Biochemist: The target is an XRE family transcriptional regulator from Erysipelotrichaceae, possibly just one domain of it. Our binder is a nanobody, and numbering runs sequentially along each chain.

Target: MNALLLELKTKEQGKTNEYMAKLIGVDPATYYRKRAGISEFTRREMQLIRGDLDLTSREFDEIFFADILT

Starting nanobody: QVQLQESGGGLVQAGGSLRLSCAASGRTSDLLNVGWFRQAPGKEREFVATVNLLIDRTVYADFVKGRFTLSRDNAKNMVYLQMNSLKPEDTAVYYCGAAERNGPYDDPSKYDYWGQGTQVTVSS

The predicted pose of the binder on its target:
């Protein structure tokens, strides 16, 4: 998971960690741990983020699945 | 929540083929990866192949080198491992694993559900 790209895309849309935590139904500390790669996003959480940030398929894959794509 | 059952293991001569099956039942809609690992006596569980169900991408361990093919039948919740050109070093218990989270695809500790395993024995 590419934490820097996720942060960049979130910041480009003016969205906070608190907003993103609420989007996926977790507290802000839990969202921080997921974004930092300490814990993992679920399938549903990634789809919510994709839809909310309006990620292209390429951006989505680069954020969440870079290890598979290499 | 999710149950996995492997089948198709057995004894085969070197150069032979086997097809392993993994049947998934329960709440399978949340699964992200379904894959195969293997464990030989005295060794750690080793990644073989996995499919990411969200982006429909399959990844193989380097040692596979085109000998194994992972496929699936979504209507039946089945994942298959076609193993060709088998070698004695492929002898192991093969496990089907499934993950709900986006951890490293080749790390068995990131898989939430496991089958009982099926023995594959390749004689020289």

What does the site look like?

Structural biologist: The target's helices supply hydrophobic M46, F60, F64 and F65, along with polar R43, Q47 and D61. Its loops add E40, F41, T42, I68 and L69. Structures and outcomes here are all computed, so each verdict comes from a prediction rather than an experiment. Each round is compared with the parent, the best design so far.

Biochemist: Start with the nanobody swaps L54V in CDR2 and Y105I in CDR3. What happens?

Structural biologist: The modelled interface deteriorates sharply. In the parent, L54 nestles among the target's R43, Q47, F60 and F65, while Y105 lies against target D67 and I68. The variant cannot be placed reliably. Both replacements are smaller and beta-branched, so they may fail to reach those surfaces, though I can't separate their effects.

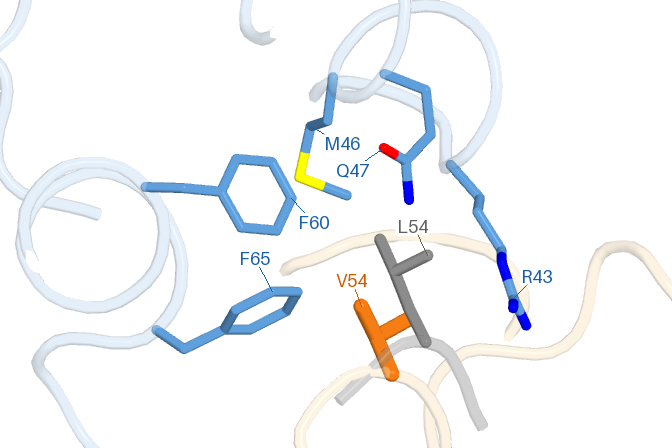
L54V beside target R43, M46, Q47, F60 and F65, with the old side chain gray, the new one orange and target residues blue. Each close-up shows one of several predicted models, with close polar atoms joined by dashes; the description keeps to bonds found in a majority of the models.

Biochemist: What about S29N in CDR1 with N52I in CDR2?

Structural biologist: That pair makes the modelled interface deteriorate. Position 29 still only grazes target R43, and I52 meets target F65 and I68 as asparagine does. However, the binder's L32 loses F65 and its Y105 loses D67, so the branched isoleucine may be nudging its neighbours.

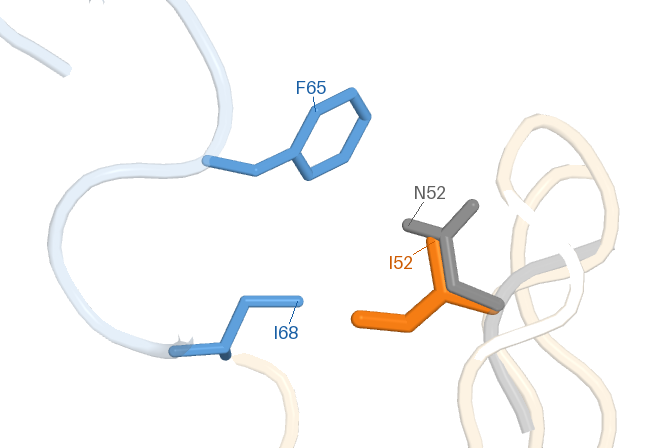
N52I with target F65 and I68.

Biochemist: And L31I in CDR1 with G103A in CDR3?

Structural biologist: The modelled interface holds about level, so the parent stays. Position 31 hydrogen-bonds to target R43 through its backbone, which either side chain allows. Alanine's methyl adds packing against target E40, perhaps offset by binder N52 losing F65 and Y105 losing D67.

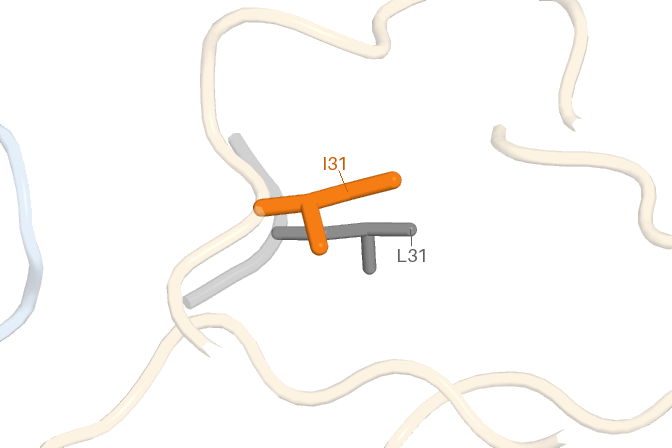
L31I, with no target residue near enough to draw.

Biochemist: How does a round with N52D and I55L in CDR2, plus P104K and Y105D in CDR3, fare?

Structural biologist: It brings a large deterioration in the modelled interface, leaving no dependable pose. The parent's N52, I55 and Y105 together cover target F65, D67 and I68. Aspartates plausibly suit that greasy, partly acidic patch poorly. P104 has no steady contact, but proline could help shape the loop.

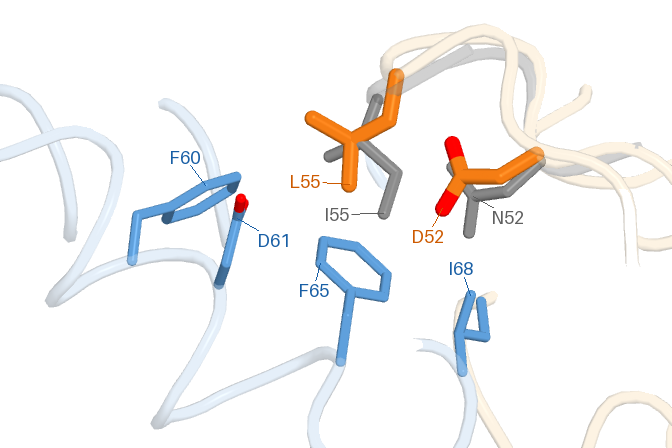
I55L and N52D overlaid on the parent's pose, near target F60, D61, F65 and I68.

Biochemist: Suppose CDR2 takes L54S and R57S.

Structural biologist: The modelled interface deteriorates badly, and the binder's placement becomes uncertain. Small, polar serine probably cannot fill leucine's place against target F60 and F65, or match the reach of R57 to target I68. Both rounds that shorten L54 go poorly, although each includes another swap.

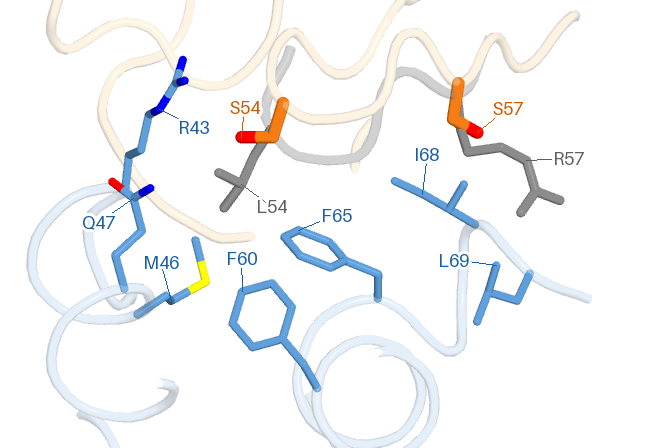
L54S and R57S overlaid on the parent's pose, with target residues including R43, F60, F65 and I68.

Biochemist: Next come L32R, N52S, R101S and K110H, across all three CDRs.

Structural biologist: Here the modelled interface deteriorates severely, with no trustworthy pose. L32R puts a charge where leucine rests on target M46 and F65, and K110H removes the lysine that forms a salt bridge with target E40. Either could be costly, as could trimming N52 or the lightly touching R101.

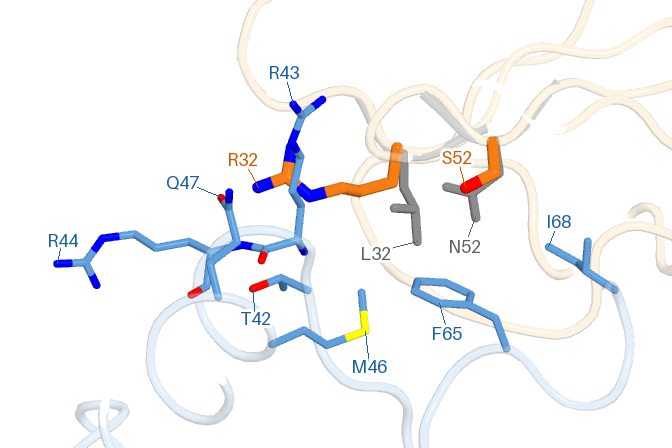
L32R and N52S overlaid on the parent's pose, with target residues including R43, M46, F65 and I68.

Biochemist: What do R101G and N102V do in CDR3?

Structural biologist: They make the modelled interface deteriorate greatly. The parent's N102 hydrogen-bonds to the backbones of target F41 and F64 while leaning on M46 and F65; R101 only brushes target E40, F41 and T42. Without a reliable new pose, I can only infer that valine lacks a useful amide or that glycine loosens the loop.

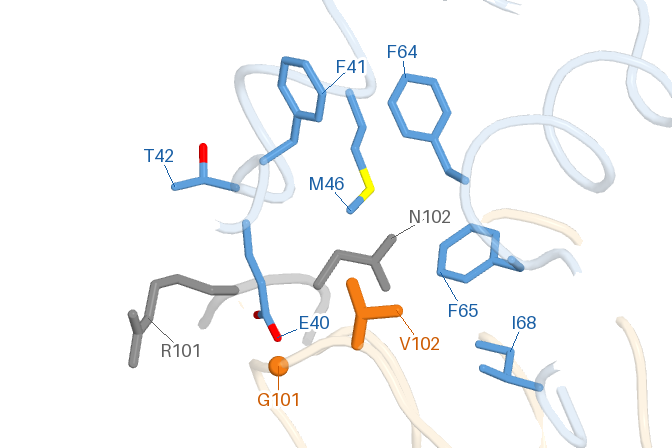
N102V and R101G, with target residues including E40, F41, M46 and F64.

Biochemist: And D30T in CDR1 with L53M in CDR2?

Structural biologist: The modelled interface deteriorates steeply, and no clear pose emerges. Both original residues merely skim target R43, so the contacts don't explain this result.

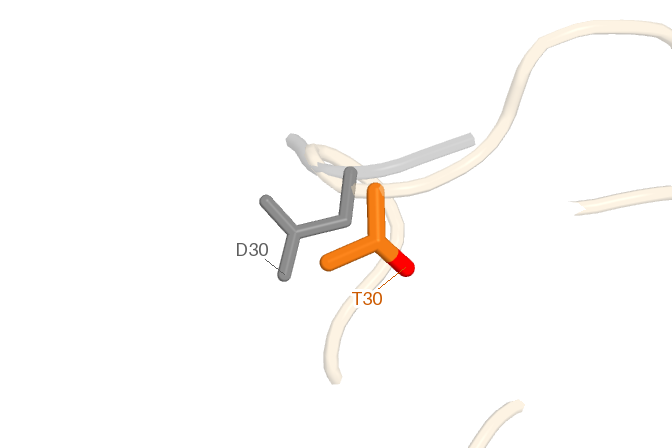
D30T, with no target residue within drawing range.

Biochemist: How about A99N and E100D in CDR3?

Structural biologist: The modelled interface improves, and this becomes the parent. Position 99 has no stable target contact before or after. Where E100 only grazes target T42 and R43, D100 forms a backbone-to-backbone hydrogen bond with R43. Binder R101 now rests on target E40, although N52 and N102 lose F65. That suggests the loop settles differently, through either swap or both.

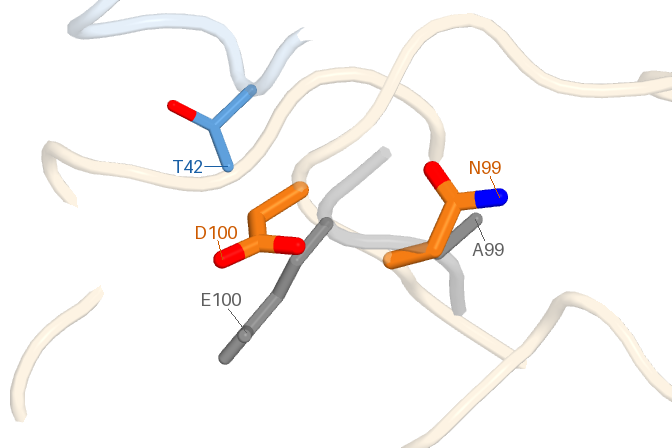
E100D and A99N near target T42.

Biochemist: On that parent, what comes of S29F with D100E?

Structural biologist: A large deterioration of the modelled interface follows, with no credible placement. Phenylalanine adds a bulky ring where serine hardly reaches target R43, and the longer glutamate may disturb position 100's backbone bond. Since the starting design accommodates E100, any harm from it would depend on its neighbours.

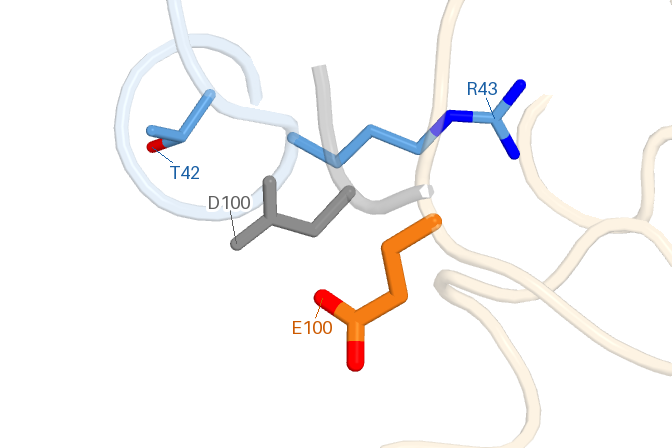
D100E near target T42 and R43.

Biochemist: What if D100E comes with N102V instead?

Structural biologist: Again the modelled interface deteriorates heavily, and the pose is unresolved. This parent's D100 and N102 hydrogen-bond to the backbone of target R43 and F41, respectively. Changing both may unsettle the alignment of CDR3 along that stretch.

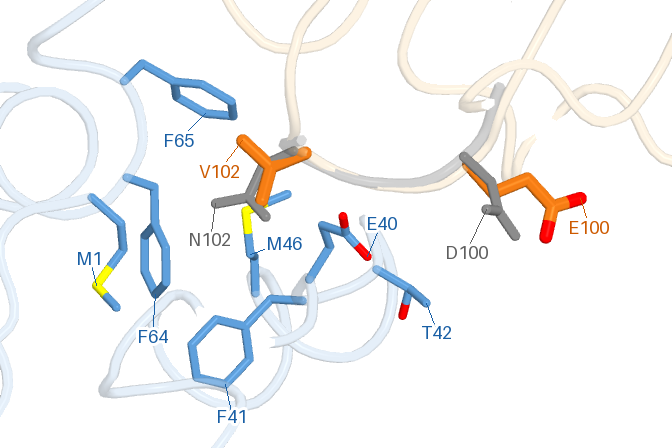
N102V and D100E, with target residues including F41, T42, M46 and F65.

Biochemist: Take L32F in CDR1 and N102F in CDR3.

Structural biologist: With those, the modelled interface deteriorates drastically. L32 and N102 both touch target M46 in the parent, and L32 also meets F65. The variant has no reliable pose, but two rings could crowd that shared space, and phenylalanine cannot supply asparagine's side-chain hydrogen bond.

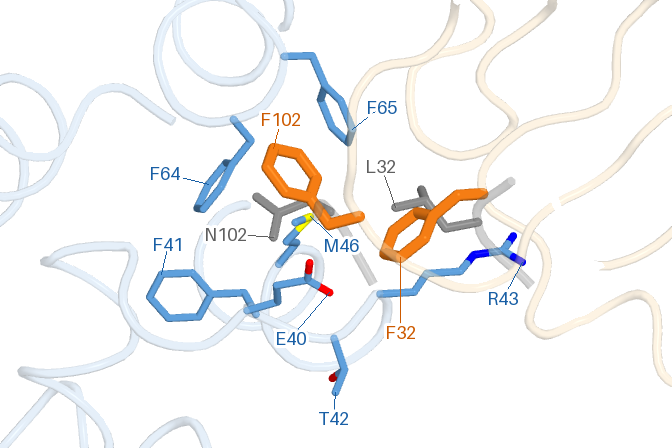
N102F and L32F, with target residues including F41, M46, F64 and F65.

Biochemist: And N52T together with N102V?

Structural biologist: The modelled interface deteriorates by a wide margin, this time with a readable pose. T52 keeps target I68 and adds F65, while binder V59 loses I68. V102 retains the backbone-to-backbone bond with target F41 and contacts F41, M46 and F65, but asparagine's additional bond to F41 disappears. Extra hydrophobic contact apparently doesn't compensate. Every round replacing N102 fares poorly, though none changes it alone.

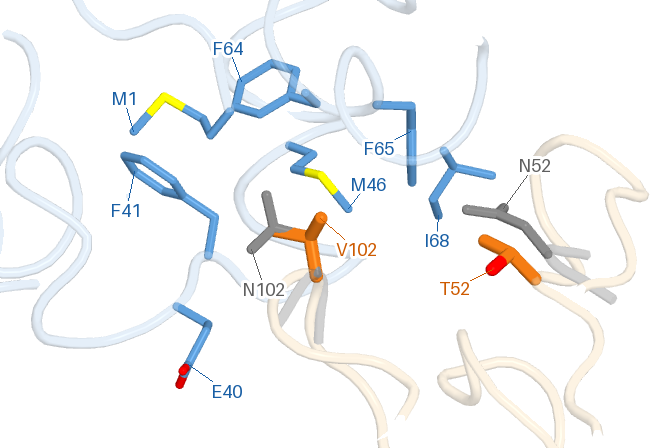
N102V and N52T, with target residues including F41, M46, F65 and I68.

Biochemist: What happens with S29D, L31I, L53W and G103A?

Structural biologist: Together they improve the modelled interface, and all four pass into the new parent. D29 and W53 only graze target R43, like their predecessors. I31 keeps its backbone bond to R43, and A103 gains packing against target E40. L31I with G103A is neutral on the starting design, so D29 or W53 may contribute, perhaps because acids and aromatic rings both suit arginine's positive charge. The parent differs too, which leaves the credit uncertain.

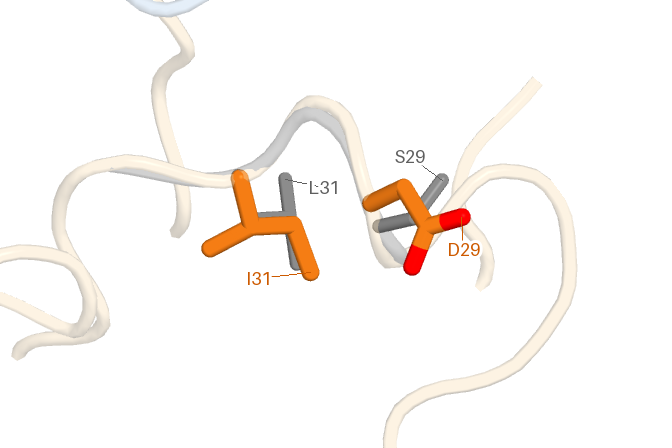
L31I and S29D, with no target residue close enough to show.

Biochemist: Then D100N and R101E in CDR3?

Structural biologist: These cause the modelled interface to deteriorate. N100 preserves the backbone bond with target R43. E101 touches target E40 and T42, but sets a negative charge beside E40 where arginine offers a positive one. Repulsion is a likely cause, though losing the acid at 100 could also matter.

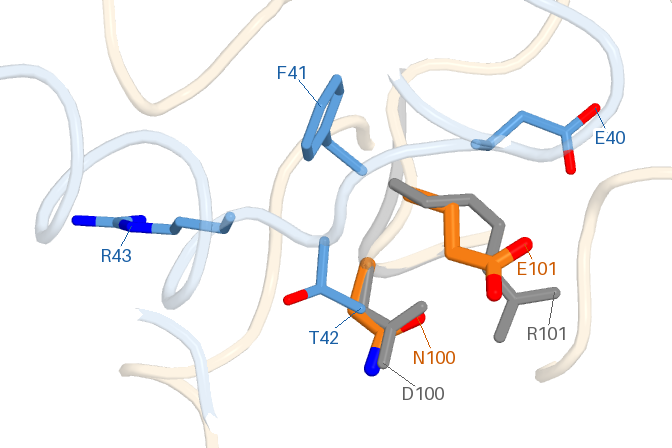
R101E and D100N with target E40, F41, T42 and R43.

Biochemist: And N99T with D100E, in the same loop?

Structural biologist: The modelled interface improves, so both swaps are kept. T99 has no steady target contact, just like N99, and E100 maintains the backbone bond to target R43. Binder R101 loses its packing against target E40 but forms a salt bridge with it. Glutamate at 100 appears in two poor rounds beside N99, yet is accommodated beside alanine or threonine. The pair may jointly shape the loop, though the other swaps in those rounds could equally be responsible.

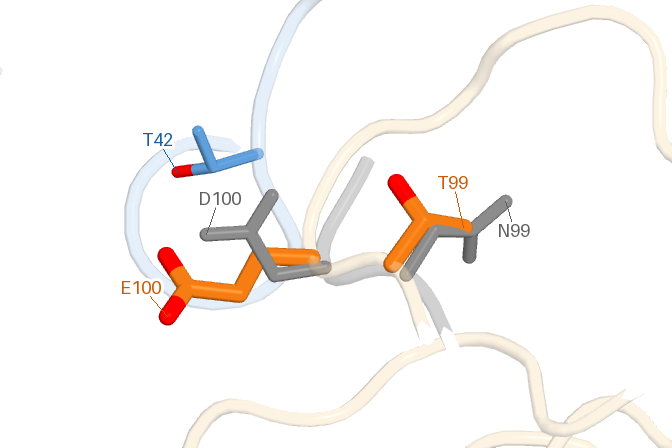
D100E and N99T near target T42.

Biochemist: Which design comes out best overall?

Structural biologist: That one. It carries S29D, L31I, L53W, A99T and G103A, with position 100 back at glutamate. Its modelled interface improves greatly over the start, and the prediction is moderately confident.

Final nanobody: QVQLQESGGGLVQAGGSLRLSCAASGRTDDILNVGWFRQAPGKEREFVATVNWLIDRTVYADFVKGRFTLSRDNAKNMVYLQMNSLKPEDTAVYYCGATERNAPYDDPSKYDYWGQGTQVTVSS

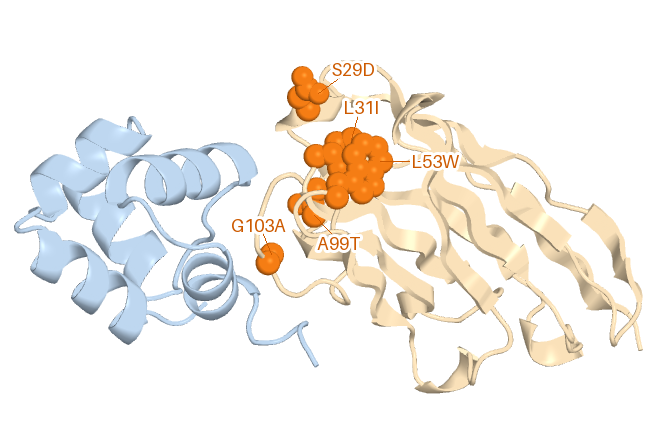
The final complex, with the target pale blue, the binder pale orange and side chains that differ from the start as orange spheres.

Biochemist: So what does this target want from a binder?

Structural biologist: The predictions favor aliphatic side chains on its hydrophobic patch: binder L32 against M46 and F65, L54 against F60 and F65, and I55 against F65 and I68. Binder N52, V59 and Y105 also cover I68. They favor backbone hydrogen bonds from binder positions 31 and 100 to target R43, and asparagine at 102, which bonds to the target's backbone at F41 and F64. Around target E40, they favor the binder's positive R101 and K110, with room for alanine at 103.

The gains come from the periphery and from positions that may shape the loops. Although the swaps always come in groups, the predictions argue against shrinking L54 or Y105, putting charge or a ring at 32, replacing N52 or N102, and placing an acid at 101 beside target E40.